# A Nanobody Against an Addiction Module Antidote Protein

An arginine sat at the busiest spot of this binding site, on an extended stretch near the target's C-terminus. The starting nanobody surrounded it with aromatic rings, leucines and an aspartate, and hydrogen-bonded to its backbone. The target was an addiction module antidote protein from unclassified Betaproteobacteria.

Target sequence: MAAAYLEAAIEDGDQGALMMALRHVAQAQGGVAEIARRSHLSREATYRMLSKDGNPELRSFTALLAGAGLRLSVRPMESRVKKAA

Starting nanobody: EVQLVESGGGVVQPGGSLRLSCAASGFTFTGYITYWYRQAAGIERELIANIIGNFLTDYVDSVKGRFTISRDNSENTMYLQMNSLRAEDTGLYYCAADRVVLTEAWPPLYWGQGTLVTVSS

Here is the predicted structure of the unmutated complex.
Amino acid sequence: MAAAYLEAAIEDGDQGALMMALRHVAQAQGGVAEIARRSHLSREATYRMLSKDGNPELRSFTALLAGAGLRLSVRPMESRVKKAA
Amino acid sequence: EVQLVESGGGVVQPGGSLRLSCAASGFTFTGYITYWYRQAAGIERELIANIIGNFLTDYVDSVKGRFTISRDNSENTMYLQMNSLRAEDTGLYYCAADRVVLTEAWPPLYWGQGTLVTVSS
């Protein structure tokens, strides 16, 4: 399962391994370009983030997970939540 | 027994800096999201920064560029470097943690007791 695979990678604590694991999930789910489109991120930025040296912000990581059909349960920041209202 | 203990609070002049620490015992931060919240008198506690691992960070707009969250999983400690402090940053600062979950479940949140930061001339 993609969720269990990624949770294990997060628990391992290795940044490059985690970003490569997410790349593998993206490849299994229609490809990196498809995940970029679903996540509303540029194709080039997504390929760069999904690499051994990728270092995304948490909001970009969450968007990539959402594009892959996964939900990271993170407590909301007030400005993100209230701005939408 | 799970504990989060904050330290590093104090009194500082506007424009000054402080570094807060949050040490965990009874569990490890590996596999956890950890957070800094703050609460000013008469205001609801607000989330100001969070981190997964040692690199996936987010900040509320009011502290972005001034505060830096970091984490050392080998020391089981989270930090908040606060620069360019303002009077409105005065408050009680808490750390909190919950497990990373990639399903729609919400794990329980563990809380520290808080460390006081006072920014006054």
């Amino acid at each position: 399962m993609a969720a269990a695979y990624l949770e294990a990678a997060i628990e391992d604590g290795d940044q490059g391994a985690l970003m490569m694991a997410l790349r593998h999930v993206a490849q299994a789910q229609g490809g990196v370009a498809e995940i970029a489109r679903r996540s509303h991120l540029s194709r080039e930025a997504t390929y760069r983030m999904l690499s051994k040296d990728g270092n995304p912000e948490l909001r970009s990581f969450t968007a990539l997970l959402a594009g892959a059909g996964l939900r990271l349960s993170v407590r909301p920041m007030e400005s993100r939540v209230k701005k939408a209202a | 027994e799970v504990q989060l203990v904050e330290s590093g609070g104090g009194v500082v002049q506007p424009g000054g800096s402080l570094r807060l620490s949050c040490a965990a015992s009874g569990f490890t931060f590996t596999g956890y999201i950890t957070y800094w919240y703050r609460q000013a008198a008469g205001i609801e506690r607000e989330l100001i920064a969070n981190i997964i691992g040692n690199f996936l960070t987010d900040y509320v707009d009011s502290v972005k560029g001034r505060f830096t969250i970091s984490r050392d999983n080998s020391e089981n400690t989270m930090y908040l470097q606060m620069n360019s402090l303002r009077a409105e940053d005065t408050g009680l600062y808490y750390c909190a943690a919950d497990r990373v979950v990639l399903t729609e479940a919400w794990p329980p949140l563990y809380w520290g007791q808080g460390t006081l930061v006072t920014v006054s001339s």

All structures and binding effects described here were computed, and none was measured. Residues are numbered sequentially along each chain, not by an antibody scheme. Each variant was made from, and compared with, the best design so far, which we will call the template.

## The CDR3 tip and the CDR2 patch

We began in the binder's CDR3 with Glu104Gly, at a glutamate that only grazed target Arg71 and Ser73. The variant outperformed the starting design in silico and became the template. Gly104 formed backbone hydrogen bonds to both residues, and binder Leu102 gained its own to the backbone of Arg71. Glycine's flexibility probably let the loop settle against the target's main chain.

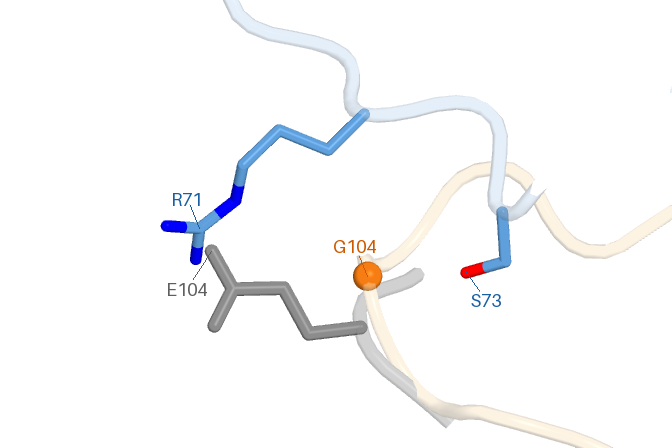
Glu104Gly is shown with the old side chain in gray, the new residue in orange, and target Arg71 and Ser73 in blue. Only one of the repeated predictions is pictured each time, with dashes for its possible hydrogen bonds; the discussion ignores those that don't recur across predictions.

In CDR2, Leu56Gly removed a side chain that rested against target Pro56, Leu58 and Phe61. This variant underperformed the template by a wide margin in silico. No reliable binding pose emerged, which suggested that the complex depended on having this hydrophobic patch covered.

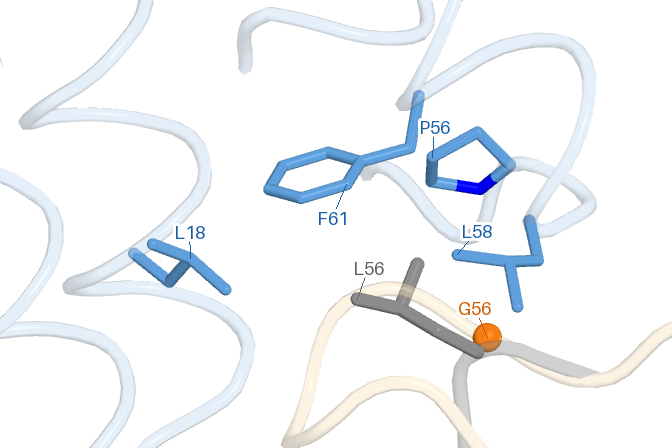
Leu56Gly is laid onto the template's pose beside target Leu18, Pro56, Leu58 and Phe61.

## Around target Arg75

Asp98Ser replaced a CDR3 aspartate that formed a salt bridge with target Arg75. In silico it outperformed the template, and the edit was kept. Ser98 had no lasting target contact, but binder Leu102 now reached target Leu65 and Leu70. A salt bridge often barely repays the cost of stripping water from its charges, and giving this one up may have let the loop seat better elsewhere.

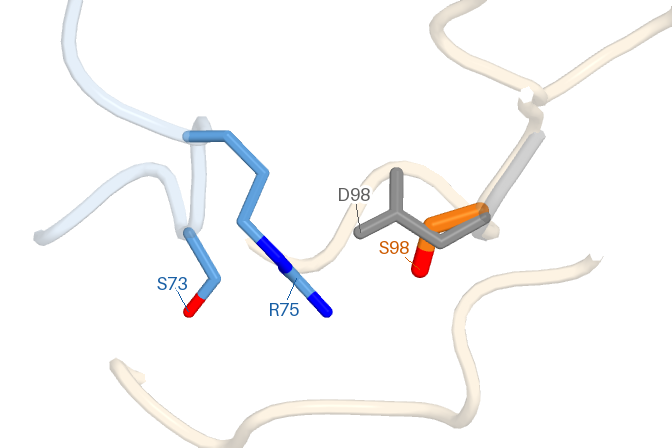
Asp98Ser appears with target Ser73 and Arg75.

The binder's Trp106 lay across target Ser73, Val74 and Arg75, and the next edit was Trp106Pro. The result underperformed heavily in silico. Proline touched only Ser73, and the losses spread: binder Tyr35 lost its hydrogen bond to Arg75, Leu47 its packing there, and Gly104 its bond to Arg71. Both the missing indole surface and proline's constrained backbone may have contributed.

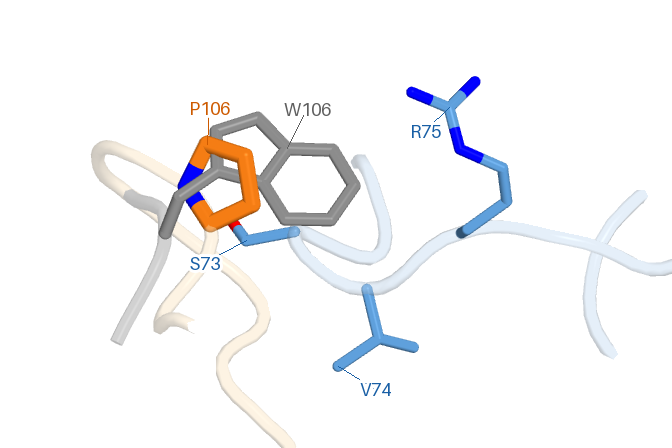
Trp106Pro is drawn against target Ser73, Val74 and Arg75.

In CDR1, Tyr35Val changed a tyrosine that leaned on target Val74 and Arg75 and hydrogen-bonded to the arginine's backbone. It greatly underperformed the template in silico and could not be placed with confidence. Valine was hydrophobic, but presumably too short, and it had no hydroxyl to offer.

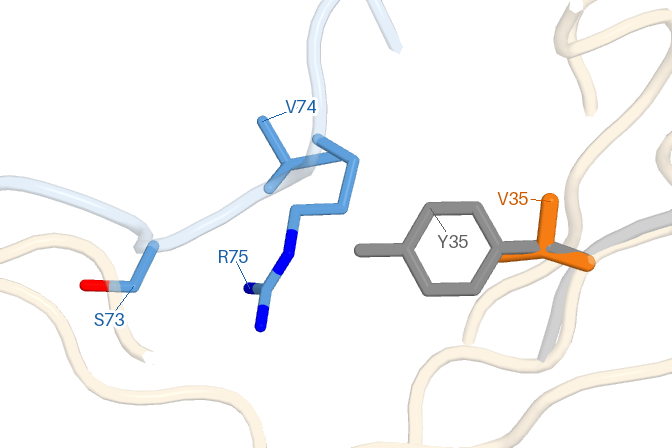
Tyr35Val is overlaid on the template's pose near target Ser73, Val74 and Arg75.

Leu109Asp put a negative charge where a CDR3 leucine had packed against target Arg75. In silico, this variant underperformed severely, with no dependable pose. An opposite charge near an arginine does not guarantee a salt bridge. Arginine also has a long hydrocarbon stem and a flat face, and the leucine's nonpolar surface may have suited those better.

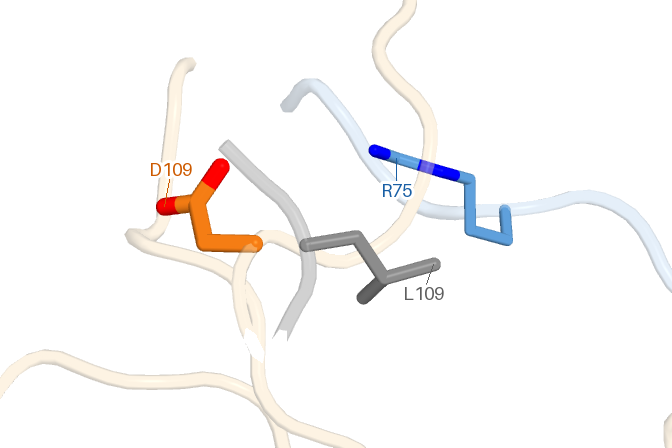
Leu109Asp is laid onto the template's pose next to target Arg75.

Asn50Leu altered a CDR2 asparagine in only glancing contact with target Leu58, Val74, Arg75 and Met77. The variant outperformed the template in silico and took its place. Leu50 packed against Val74 and Met77, and the backbone of binder Pro107 regained a hydrogen bond to Arg75 seen in the starting design. In exchange, binder Ile52 left target Leu58 and Leu72, and binder Thr57 lost its backbone bond to Leu58. Matching nonpolar neighbours with a nonpolar side chain apparently outweighed those losses.

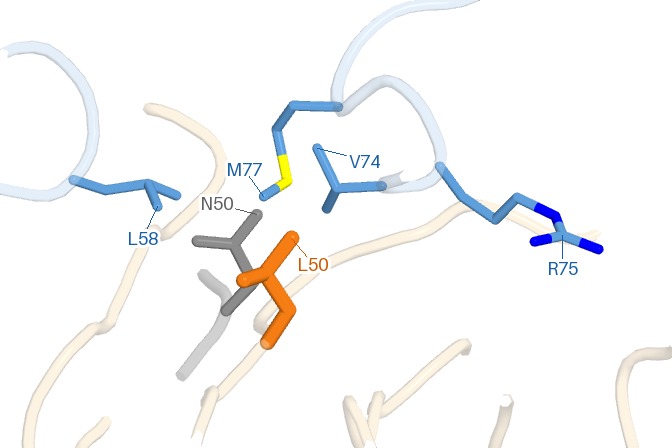
Asn50Leu is shown among target Leu58, Val74, Arg75 and Met77.

Trp106Asp brought us back to the binder tryptophan spanning target Ser73 through Arg75. This variant underperformed in silico. The aspartate formed a salt bridge with target Arg71 and a hydrogen bond to Ser73, yet those polar contacts seemed a poor trade for the ring's broad packing, which proline had also failed to supply.

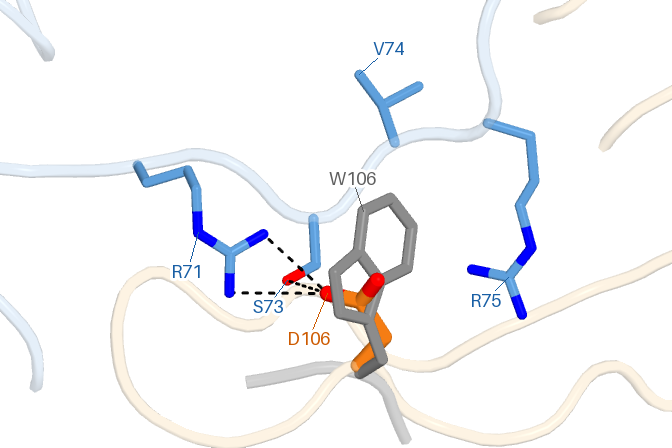
Trp106Asp appears with target Arg71, Ser73, Val74 and Arg75.

## The extended stretch and the N-terminal helix

Gly104Ser added a small side chain to the binder glycine whose backbone bonded to that of target Arg71. In silico, the serine version underperformed the template. The bond was gone, and Ser104 merely brushed target Ser73. As with the original glutamate, a side chain here probably hindered the loop's close approach.

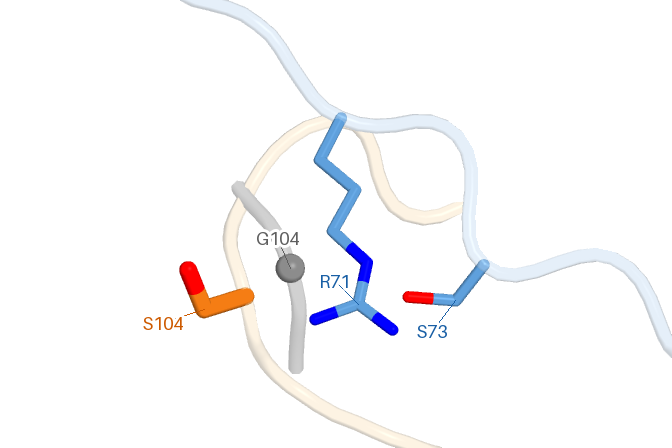
Gly104Ser is drawn beside target Arg71 and Ser73.

In CDR1, Gly31Tyr placed a large ring where glycine had lightly touched target Ile10 and Glu11. It underperformed by a long way in silico, and no convincing complex was predicted. There may have been too little room beside the helix, or the loop may have needed glycine's flexibility; the contacts did not settle which.

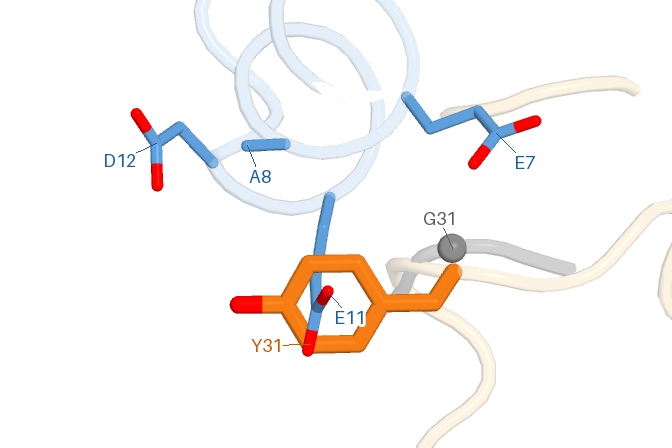
Gly31Tyr is overlaid on the template's pose by target Glu7, Ala8, Glu11 and Asp12.

Val101Ser changed a CDR3 residue that paired with target Ser73 through a backbone hydrogen bond. The variant roughly matched the template in silico, so valine stayed. Serine kept the bond, while binder Leu50 and Asp58 picked up contact with target Leu58. This position apparently worked through its main chain, leaving some freedom in the side chain.

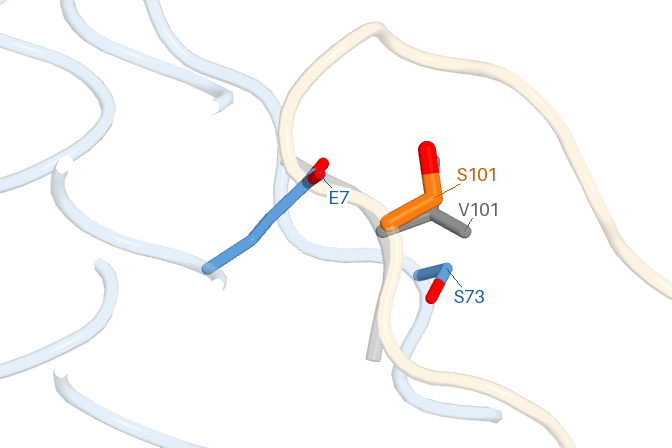
Val101Ser is shown with target Glu7 and Ser73.

Next door, Leu102Tyr enlarged a binder leucine nestled among target Ala3, Leu6, Glu7, Leu65 and Leu72, with backbone hydrogen bonds to Glu7 and Arg71. The variant underperformed sharply in silico and yielded no trustworthy pose. This largely hydrophobic pocket likely could not accommodate a longer, rigid ring with a polar tip.

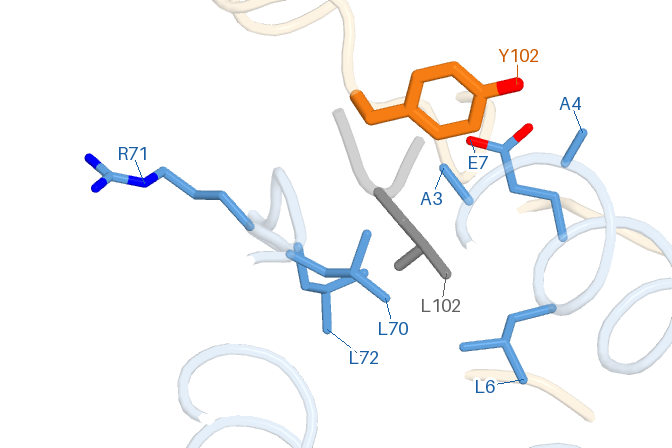
Leu102Tyr is laid onto the template's pose among target Ala3, Leu6, Glu7, Arg71 and Leu72.

Tyr35Ala cut back the binder tyrosine that still lay against target Arg75 and bonded to its backbone. In silico it underperformed the template by a large margin, and its placement was uncertain. Taken with valine, alanine suggested a need for the tyrosine's reach, though neither separated the ring's role from the hydroxyl's.

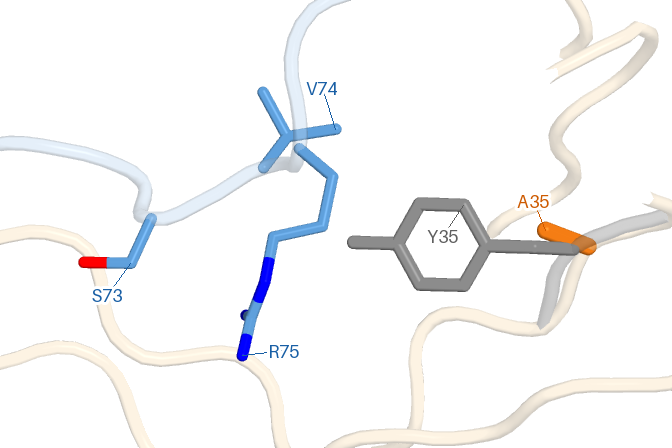
Tyr35Ala is set on the template's pose with target Ser73, Val74 and Arg75.

Gly104Ala added just a methyl group to the binder glycine paired with target Arg71. The variant strongly underperformed in silico. Ala104 lost that pairing and only skimmed target Ser73, and binder Pro107 lost its bond to Arg75. Every side chain tried here fared worse than glycine, pointing to tight space or an unusual backbone shape. Why alanine disturbed more than serine was unclear.

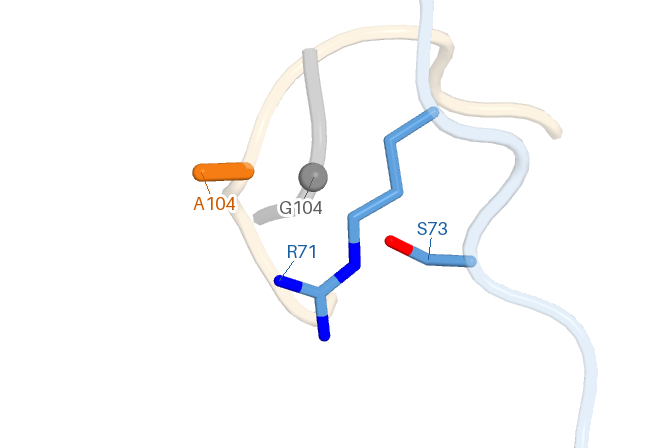
Gly104Ala appears beside target Arg71 and Ser73.

Leu102Arg introduced a positive charge at the binder leucine held by target Ala3, Leu6, Glu7, Leu65 and Leu72. It underperformed drastically in silico, leaving no credible pose. Even with Glu7 nearby, burying a long, charged side chain among leucines was probably too costly, and like tyrosine it may simply not have fitted.

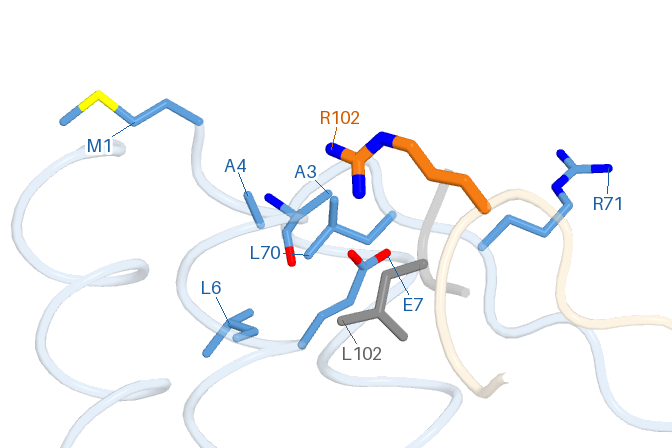
Leu102Arg is overlaid on the template's pose near target Ala3, Leu6, Glu7, Leu70 and Arg71.

## From target Ile10 across to Val74 and Arg75

Gly53Leu gave a side chain to a CDR2 position with no consistent target contact. This variant outperformed the template in silico and was carried forward. Leu53 lay against target Ile10 and Gly13, at the end of the N-terminal helix, where it likely extended the buried nonpolar surface.

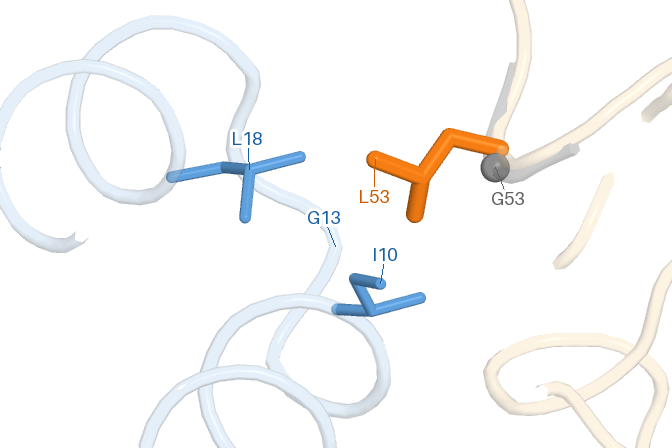
Gly53Leu is drawn with target Ile10, Gly13 and Leu18.

Ile33Thr exchanged a CDR1 isoleucine that sat against target Val74. In silico, the variant underperformed the new template substantially, and no pose could be assigned with confidence. Threonine kept the branched shape but was smaller and more polar, so it probably made a poor partner for the valine.

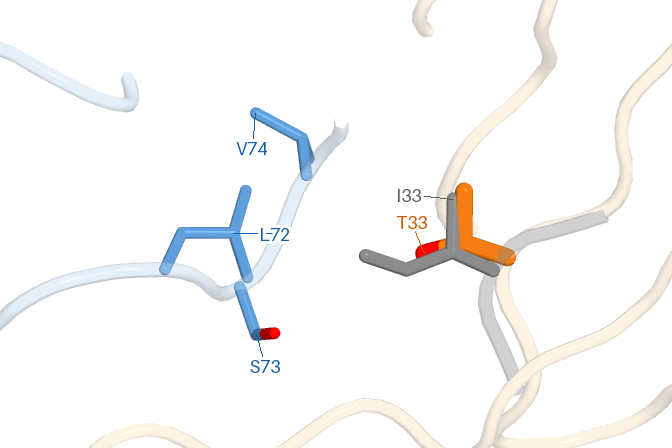
Ile33Thr is laid onto the template's pose beside target Leu72, Ser73 and Val74.

Leu109Gln put a neutral amide in place of the binder leucine resting on target Arg75. It underperformed by a wide margin in silico. Gln109 held no stable contact, and binder Tyr35 lost its hydrogen bond to Arg75 and Leu47 its packing there. Binder Leu102 also traded target Leu65 for Leu70. Since glutamine and aspartate both fared badly, the likely cause was lost nonpolar packing more than charge.

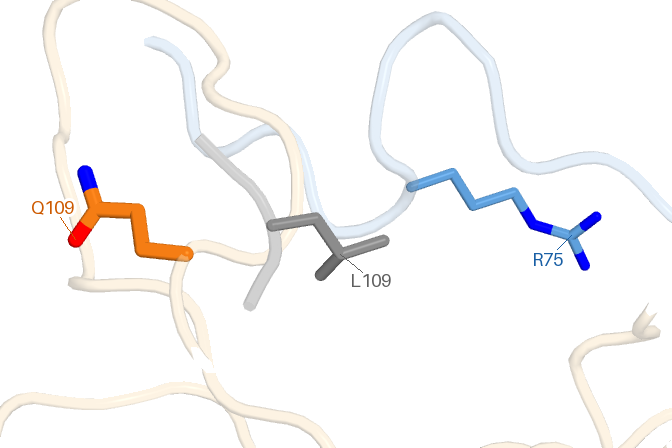
Leu109Gln is shown next to target Arg75.

## The whole interface

The best design was Asn50Leu/Gly53Leu/Asp98Ser/Glu104Gly. It far outperformed the starting nanobody in silico, and its interface was predicted with confidence.

Final sequence: EVQLVESGGGVVQPGGSLRLSCAASGFTFTGYITYWYRQAAGIERELIALIILNFLTDYVDSVKGRFTISRDNSENTMYLQMNSLRAEDTGLYYCAASRVVLTGAWPPLYWGQGTLVTVSS

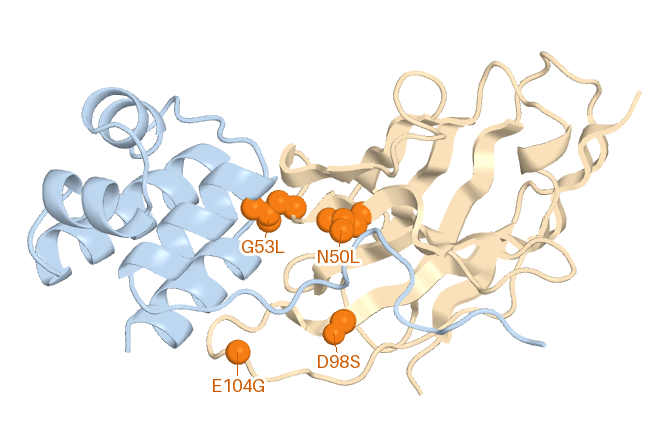
The final complex is shown with the target in pale blue, the binder in pale orange, and the side chains that differ from the start as orange spheres.

So what did this target want from a binder? The predictions favored a CDR3 whose backbone ran closely along target Arg71 to Arg75, with glycine at binder position 104 and leucine at 102 filling the pocket beside the N-terminal helix. Around Arg75 they favored aromatic and aliphatic packing from binder Tyr35, Trp106 and Leu109, and preferred serine to a salt-bridging aspartate at 98.

They also favored hydrophobic side chains in the other loops: binder Ile33 and Leu50 against target Val74, binder Leu53 against Ile10, and binder Leu56 over Leu58 and Phe61. Position 101, which bonded through its backbone, tolerated serine.

For predicted binding, the things to avoid in the binder were a side chain at 104, a bulky ring at 31, larger or charged residues at 102, smaller ones at 35, 56 or 106, and polar replacements at 33 or 109.